Target, the PUA domain of glutamate 5-kinase from *Halalkalibacterium halodurans*: SGVVRIDQGAERAIMNEGKSLLPAGVTSVHGTFQAGDVVHIWNEQNKVIAKGQVTLSSEQLRKVQGRKSDEAKQLIPLV
Starting binder, a nanobody: QVQLVETGGGLVQPGGSLRLSCAASGFTLEGYLNGWARQVPGKGLEWVSYIVGDGNFWYQDSVKGRFTISRDNAKSTVYLQMNSLKPEDTAVYYCATREIIAIDDDGDTSWGQGTQVTVSS

Structure prediction before any mutation:
Amino acid sequence: SGVVRIDQGAERAIMNEGKSLLPAGVTSVHGTFQAGDVVHIWNEQNKVIAKGQVTLSSEQLRKVQGRKSDEAKQLIPLV
Amino acid sequence: QVQLVETGGGLVQPGGSLRLSCAASGFTLEGYLNGWARQVPGKGLEWVSYIVGDGNFWYQDSVKGRFTISRDNAKSTVYLQMNSLKPEDTAVYYCATREIIAIDDDGDTSWGQGTQVTVSS
């Protein structure tokens, strides 16, 4: 039920490089979800490219979206 | 916690085929990137093929047209069908699952123990 939208760089990283989506690549967070929920990942054209289980709630992910991993860890200290 | 068990490796002649299997437990595969990486002697690990979401497949150029990745959700199993094998495909092949959404890259990938594939006359 939740959606995480990502930029083109993050899409390439996931689809063509086998890497994870990191906060820096998140452009928006839609819906309400908790850690452990599965959400849809949309690209910039609003196409579903994958599903992913989140370790962060929607509220936490909104705090860290767009941030580098080091900054994100500081904002979510129990990560 | 994801546990991964690989089978199907072995010795095969050039032009031959092998099918690798990776049984996953404890998870729905759709929430993860699922695939195969290989350790070629003298080189680092490289992705061979993986599945992201429904119907999104990736193959490295050197295996396109020869290898096919597939997934059986009912059995929680990922397969790599390897046809037209060449000596350069010789490697330890690892099944891998990776969290698609992570806070950082550390600790977000689970690996199997690896299975040796040897292509030799």

Glutamate 5-kinase catalyses the first step of proline biosynthesis. The binder is numbered sequentially along the chain shown, not by an antibody scheme. The structures here are computed models, and the reported changes in binding are a model's predictions, not observations.

The site on the target combines a helical segment (I14 to E17), the loop that follows it (G18 to L22), neighbouring strands that include I41 and I49 to V54, and a second helical patch at S69, A72 and K73. Its surface is mixed: nonpolar side chains, exposed backbone, and the positive charges of K19, K51 and K73. In the starting design, CDR1 and CDR2 lie over the first helix, the start of the loop and the strands. Binder residue Y50 is central there, its side chain hydrogen-bonding to the backbone of the target's M15, E17 and G18. CDR3 runs beside the target loop, where I100 and A102 pair backbone to backbone with target L21. Further along CDR3, I103 reaches target A72 and K73, and D104 forms a salt bridge with K73.

The first variant carries V52I/R98Q, one mutation in CDR2 and one in CDR3. It shows a predicted gain in binding and becomes the working design. V52 touches only target M15, whereas I52 also reaches I14 and A50. Q98 keeps the side-chain hydrogen bond to the backbone of target G18 but gives up R98's contact with K19. The salt bridge between binder E30 and target K51 also disappears. The larger nonpolar side chain at position 52 probably helps, though the two mutations are not separated.

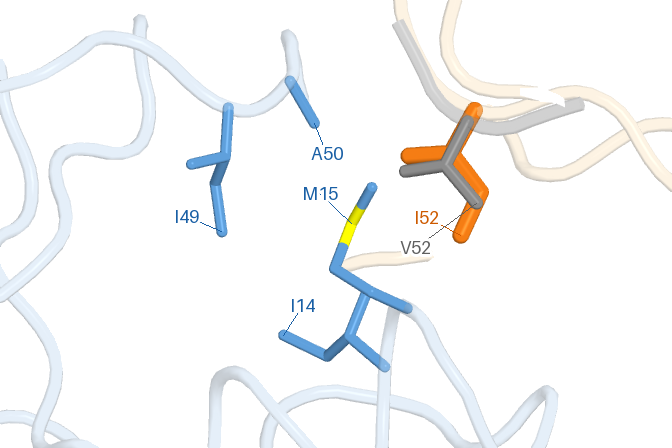
Close-up of V52I, with the old side chain in gray, the new one in orange and target residues I14, M15, I49 and A50 in blue. These views use one predicted model apiece and draw its polar contacts as dashes; some don't hold up in repeat predictions, and the text doesn't count them.

The next variant combines E30K/L33M, both in CDR1. Predicted binding is much weaker, and the working design stays as it was. Before the change, E30 lies at the edge of contact with target K51, and L33 rests against target G18. The model finds no reliable placement for the variant, so its new contacts cannot be read. A likely contributor is K30, which would put a second positive charge near K51, but the share due to L33M is unknown.

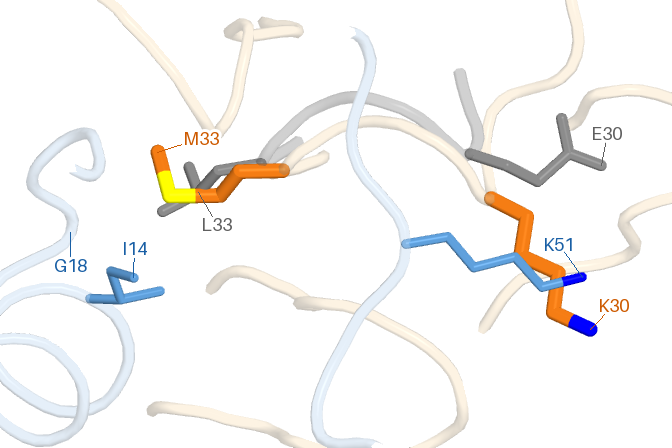
Close-up of L33M and E30K, with target residues I14, G18 and K51.

I100T/D104S changes two CDR3 residues. A large loss in affinity is predicted, and neither mutation is kept. In the working design, I100 pairs through its backbone with target L21 and places its side chain against I41, while D104 forms a salt bridge with K73. The variant has no dependable modelled pose. Serine carries no charge with which to answer K73, and threonine is more polar than isoleucine, so either change could plausibly contribute.

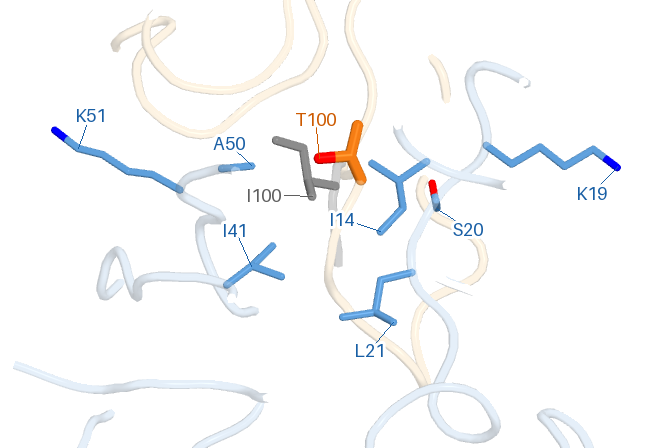
Close-up of I100T, the variant laid onto the earlier design's pose, with target residues I14, K19, S20, L21, I41, A50 and K51.

G31Y, in CDR1, is tested alone. Computed binding goes up, and the variant becomes the working design. G31 has no side chain and meets the target through a backbone pairing with Q53. Y31 loses that pairing but lays its side chain against target V38 and K51. Elsewhere, binder Y50 regains contact with target E17, while I52 no longer touches A50 and I101 no longer touches G52. The inferred benefit is the aromatic surface that tyrosine adds where glycine offers none.

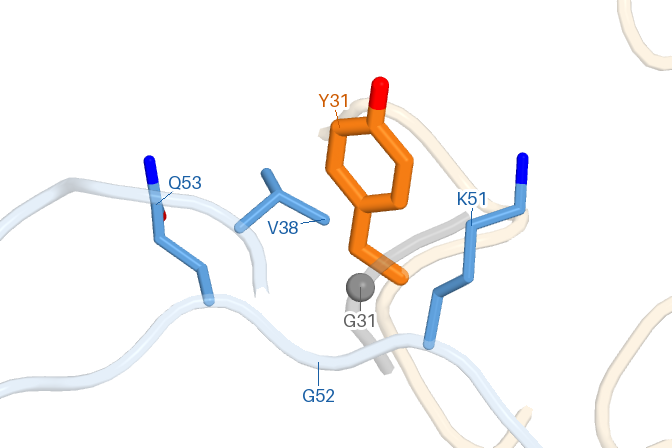
Close-up of G31Y, with target residues V38, K51, G52 and Q53.

I103K, in CDR3, is also a single mutation. It is expected to reduce affinity severely, so isoleucine stays. I103 hydrogen-bonds through its backbone to target S69 and rests its side chain on A72 and K73. K103 loses all of these and lies against target L56 instead. Contacts between binder Y50 and target M15 and E17 also vanish. A plausible reason is charge: lysine brings a positive group to a place where a nonpolar side chain sat beside the target's own K73.

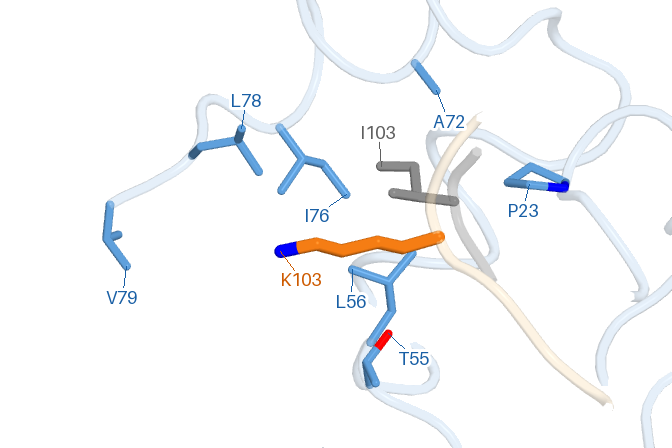
Close-up of I103K, with target residues P23, T55, L56, A72, I76, L78 and V79.

L33R/I100L pairs a CDR1 mutation with a CDR3 mutation. Predicted binding is essentially unchanged, and the variant is not adopted. R33 still touches target G18, and its side chain adds hydrogen bonds to the backbone of I14 and K19. L100 keeps the backbone pairing with L21 but loses I100's contacts with I41 and G52. Binder Y50 also loses its hold on target E17. The new polar contacts may offset the lost ones, but the pair does not show what either mutation does alone.

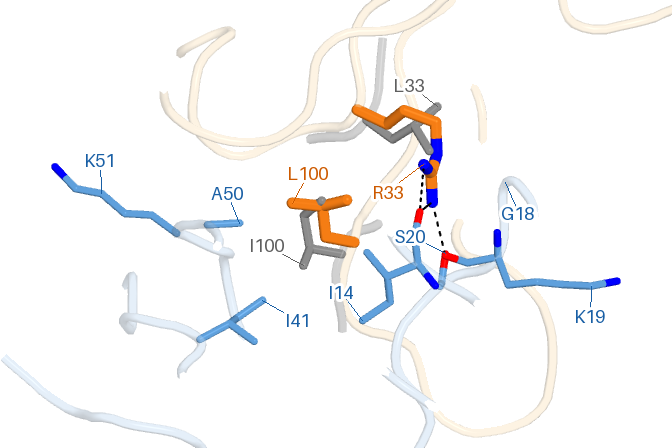
Close-up of I100L and L33R, with target residues I14, G18, K19, S20, I41, A50 and K51.

I100L/G107N keeps leucine at position 100 and adds a second CDR3 mutation. Predicted affinity is lower, and the working design is unchanged. L100 preserves every contact of I100: the backbone pairing with target L21 and the packing against I41 and G52. Position 107 has no stable contact with the target before or after. Nearby, I103 exchanges target A72 for L56, while I101 gains G52 and V54. These contacts do not account for the loss.

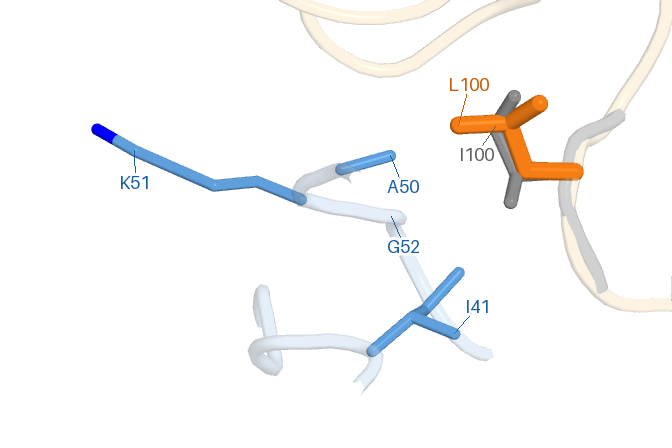
Close-up of I100L, with target residues I41, A50, K51 and G52.

T28D/D54E alters one residue in CDR1 and one in CDR2. The model predicts no real change in binding, and neither mutation is carried forward. Neither position has a lasting contact with the target, whichever side chain is present. D54E keeps the negative charge, while T28D introduces one. The contact with target G52 passes from binder I100 to Y31, a small rearrangement. With both mutated side chains away from the target, a neutral result is unsurprising.

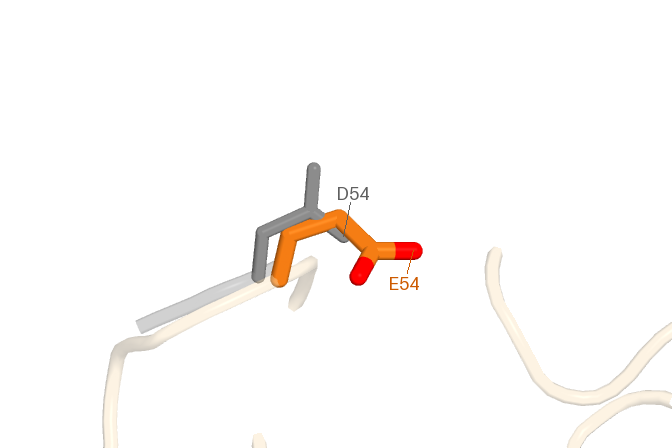
Close-up of D54E, with no target residue close enough to be drawn.

Y50F/I103L modifies CDR2 and CDR3 together. Computed binding holds level, and the working design stays in place. F50 lacks tyrosine's hydroxyl and loses the hydrogen bonds to the backbone of target M15, E17 and G18, yet its ring still lies against all three residues. L103 keeps the backbone hydrogen bond to S69 but moves its side chain from A72 and K73 to L56. Retained aromatic and nonpolar contact may explain the tolerance, although one mutation could be masking the effect of the other.

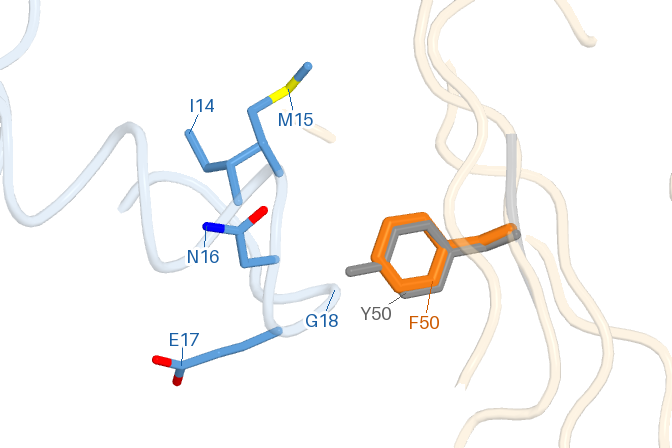
Close-up of Y50F, with target residues I14, M15, N16, E17 and G18.

E99P/I103A makes two changes within CDR3. The predicted loss is large, and the variant is set aside. P99 retains the backbone hydrogen bond to target S20. A103, by contrast, loses the one to S69 along with the contacts to A72 and K73, and is left only at the margin of P23, T55, L56 and S69. Binder Y32 also gives up its hydrogen bond to target Q53. Alanine is probably too small to replace isoleucine's nonpolar surface, but a contribution from the proline cannot be excluded.

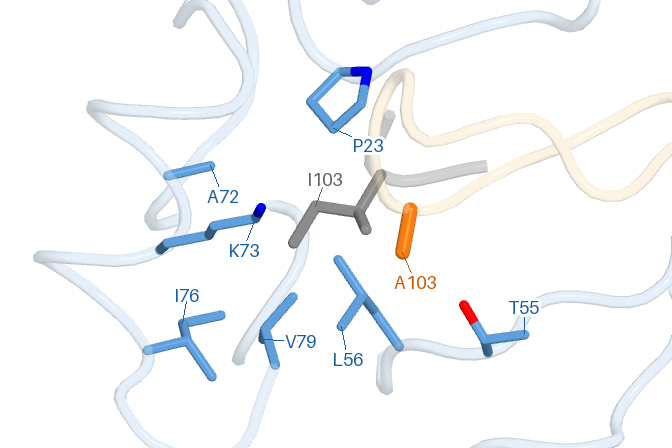
Close-up of I103A, with target residues P23, T55, L56, A72, K73, I76 and V79.

I103R returns to the same CDR3 position as a single mutation. It is expected to reduce affinity sharply, and I103 is retained. The arginine side chain lies against target L78, and the earlier contacts with S69, A72 and K73 are gone. Binder Y50 also loses its contact with target E17. As with I103K, the likely difficulty is a positive charge replacing a nonpolar group near K73; the contact with L78 does not compensate in the model.

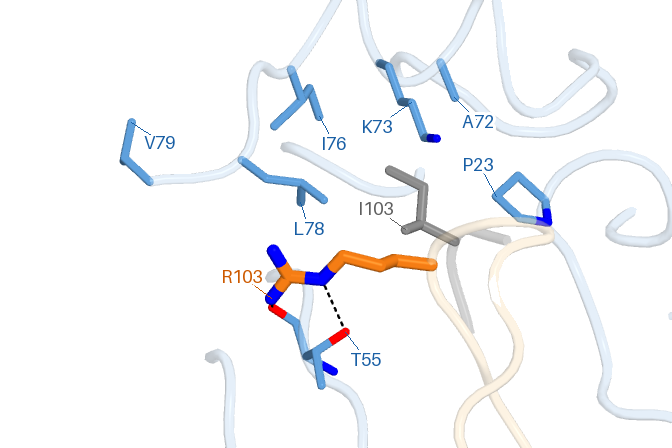
Close-up of I103R, with target residues P23, T55, A72, K73, I76, L78 and V79.

Y50M/I100T joins a CDR2 mutation to one in CDR3. Predicted binding is far weaker, and both original residues remain. Y50 contributes side-chain hydrogen bonds and aromatic contact at target M15, E17 and G18; I100 contributes the pairing with L21 and contacts with I41 and G52. No trustworthy arrangement of the variant emerges from the model. Methionine has neither the ring nor the hydroxyl of tyrosine, a plausible cost, but T100 is present too and the effects cannot be divided.

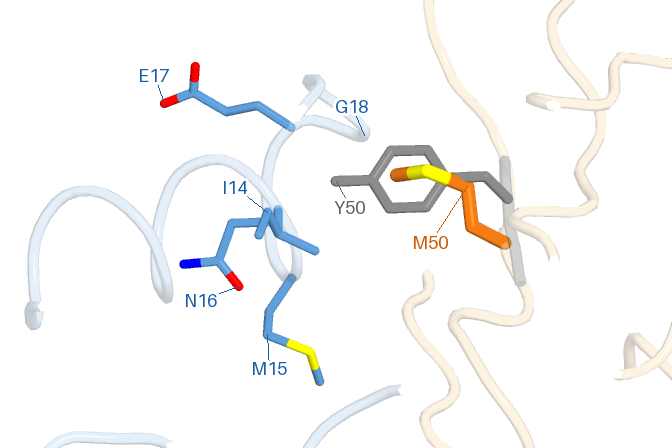
Close-up of Y50M, with target residues I14, M15, N16, E17 and G18.

D104F/D105E substitutes two neighbouring acidic residues in CDR3. The outcome is a severe predicted loss, so both aspartates stay. F104 spreads over target L56, A72, K73 and I76 but cannot form D104's salt bridge with K73. E105 keeps its charge and, like D105, only grazes target L22. Hydrogen bonds from binder Y32 to Q53 and from W47 to the backbone of G18 also disappear. Losing the negative charge opposite K73 is the likeliest cost, even with more nonpolar contact around it.

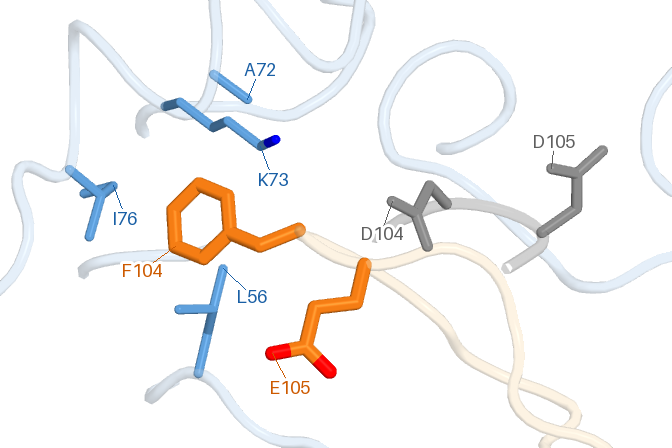
Close-up of D104F and D105E, the old binder laid onto the new pose, with target residues L56, A72, K73 and I76.

W58Y/I103V combines substitutions in CDR2 and CDR3. Predicted affinity stays about the same, and the variant does not replace the working design. W58 rests against target N16, whereas Y58 makes only marginal contact with M15 and N16. V103 keeps the backbone hydrogen bond to S69 and shifts its side chain from A72 and K73 to L56. Valine remains nonpolar, which may be why position 103 accepts it here, though the paired mutation leaves that uncertain.

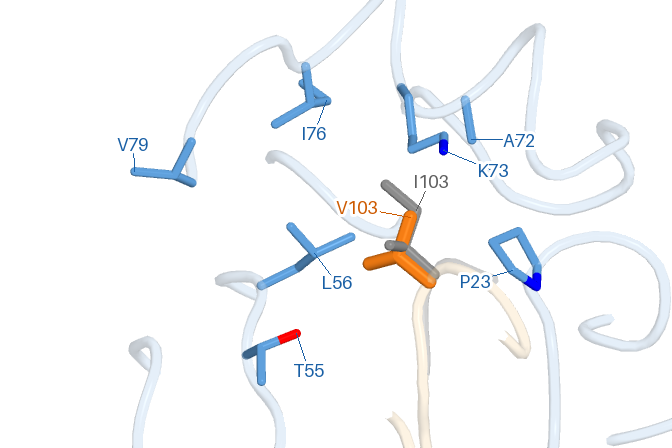
Close-up of I103V, with target residues P23, T55, L56, A72, K73, I76 and V79.

I103H is again a single CDR3 mutation. A large drop in binding is predicted, and isoleucine is kept. The contacts at stake are the backbone hydrogen bond to target S69 and the side-chain contacts with A72 and K73. The model does not settle on a placement for the histidine variant, so what replaces them is unknown. Histidine's greater polarity is a reasonable explanation, in line with the lysine and arginine variants.

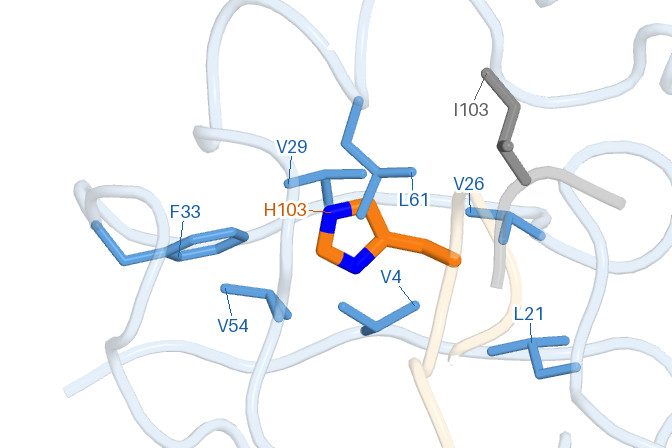
Close-up of I103H, the variant laid onto the earlier design's pose, with target residues V4, L21, V26, V29, F33, V54 and L61.

Y32G/A102P changes CDR1 and CDR3. Computed binding goes down steeply, and the working design is left alone. Y32 hydrogen-bonds to target Q53, and A102 pairs through its backbone with L21. Glycine has no side chain to supply the first contact, while proline lacks the backbone N–H and restricts the chain, which may disturb the second. The variant's pose is too uncertain to show which matters more.

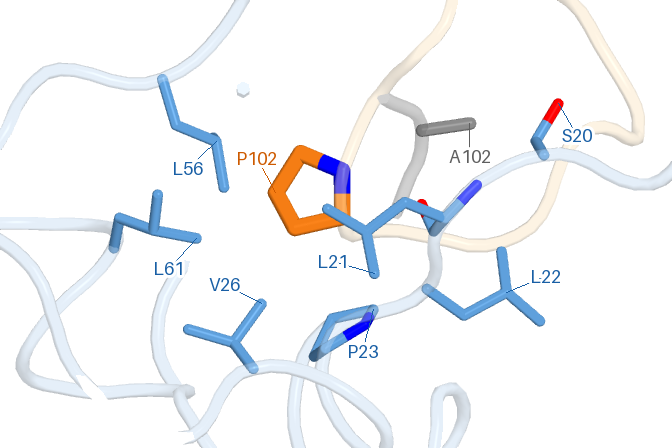
Close-up of A102P, the variant laid onto the earlier design's pose, with target residues S20, L21, L22, P23, V26, L56 and L61.

L33Y/I101T likewise spans CDR1 and CDR3. The model predicts much weaker binding, and neither mutation is accepted. L33 sits against target G18, and I101 against L21 and I41. The variant yields no pose firm enough to interpret. Threonine's polar hydroxyl suits the nonpolar side chains of L21 and I41 less well than isoleucine does, which may explain part of the loss; the effect of the larger Y33 is not isolated.

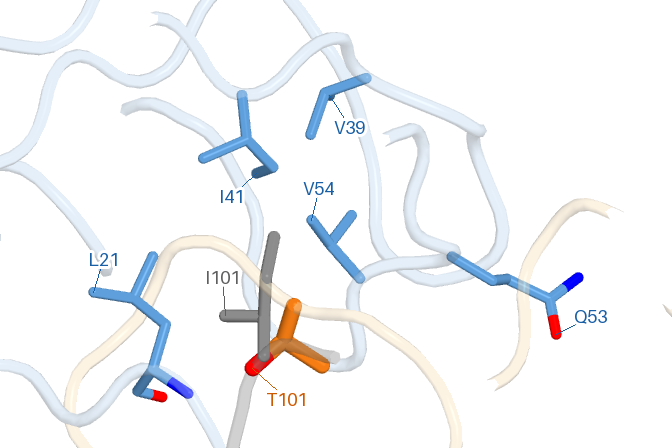
Close-up of I101T, the variant laid onto the earlier design's pose, with target residues L21, V39, I41, Q53 and V54.

D54E/I100L brings together two mutations already seen with other partners. This time there is a predicted gain, and the variant becomes the working design. E54 still has no lasting contact with the target. L100 reproduces the contacts of I100, with its backbone paired to L21 and its side chain against I41 and G52. Nothing in the contacts explains the improvement, and neither mutation can be credited alone.

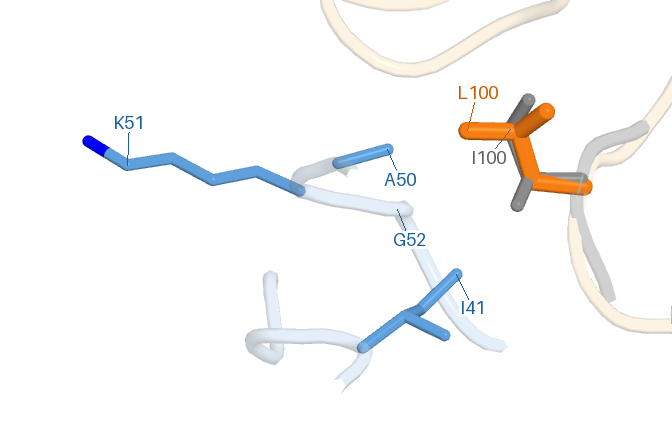
Close-up of I100L in the D54E/I100L variant, with target residues I41, A50, K51 and G52.

I52W revisits the CDR2 position changed in the first variant. Predicted affinity is far lower, and I52 remains. Isoleucine rests on target I14 and M15. With tryptophan, the model gives no reliable pose, so the fate of those contacts is unclear. Tryptophan is much larger, and the likely problem is that its bulk does not fit the space isoleucine occupies.

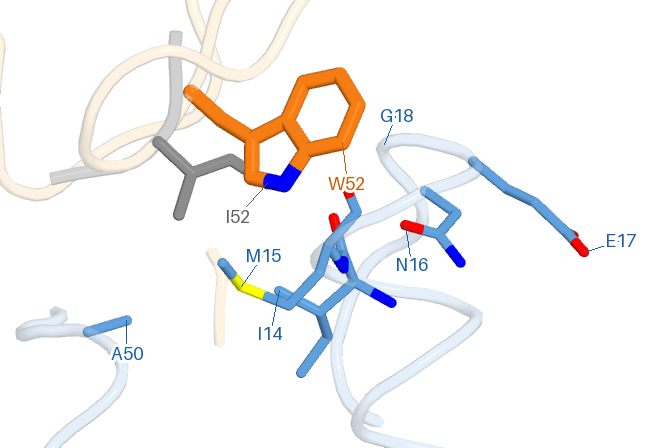
Close-up of I52W, with target residues I14, M15, N16, E17, G18 and A50.

The best design overall is therefore the D54E/I100L variant, which also carries V52I, R98Q and G31Y. Its predicted binding is far stronger than that of the starting design.

Final binder: QVQLVETGGGLVQPGGSLRLSCAASGFTLEYYLNGWARQVPGKGLEWVSYIIGEGNFWYQDSVKGRFTISRDNAKSTVYLQMNSLKPEDTAVYYCATQELIAIDDDGDTSWGQGTQVTVSS

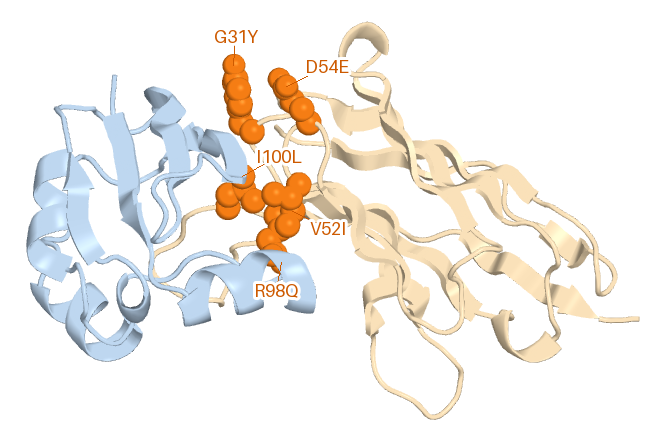
The whole final complex, with the target in pale blue, the binder in pale orange and the side chains that differ from the start as orange spheres.

Taken together, the predictions favor a binder that places nonpolar side chains at a few well-defined points, supports them with backbone pairing, and sets a negative charge opposite K73. At position 103, isoleucine serves best as a default. Leucine and valine appear tolerable, each tested beside another mutation, while lysine, arginine and histidine are strongly disfavored on their own. Alanine also looks too small, although it was tested with E99P. Position 104 calls for an acidic residue: both variants that remove its charge fare badly, each with a second mutation present.

Along the target loop, the backbone pairing of positions 100 and 102 with L21 is worth preserving. Position 100 favors isoleucine or leucine, with leucine's effect depending on its companions; threonine appears only in variants with large predicted losses. Proline at 102 and threonine at 101 are best avoided, with the same reservation about paired changes.

Over the first helix and the strands, position 52 favors a mid-sized nonpolar residue such as isoleucine, not tryptophan. Position 50 favors an aromatic ring: tyrosine adds hydrogen bonds to the target backbone, phenylalanine may be tolerated, and methionine is a poor prospect. Tyrosine at 31 is the clearest single improvement, adding contact with V38 and K51. A positive charge at position 30, close to K51, is a risk. Finally, the D54E/I100L gain is a reminder that contacts alone do not explain every prediction, so such a pair is better carried forward together than credited to either residue.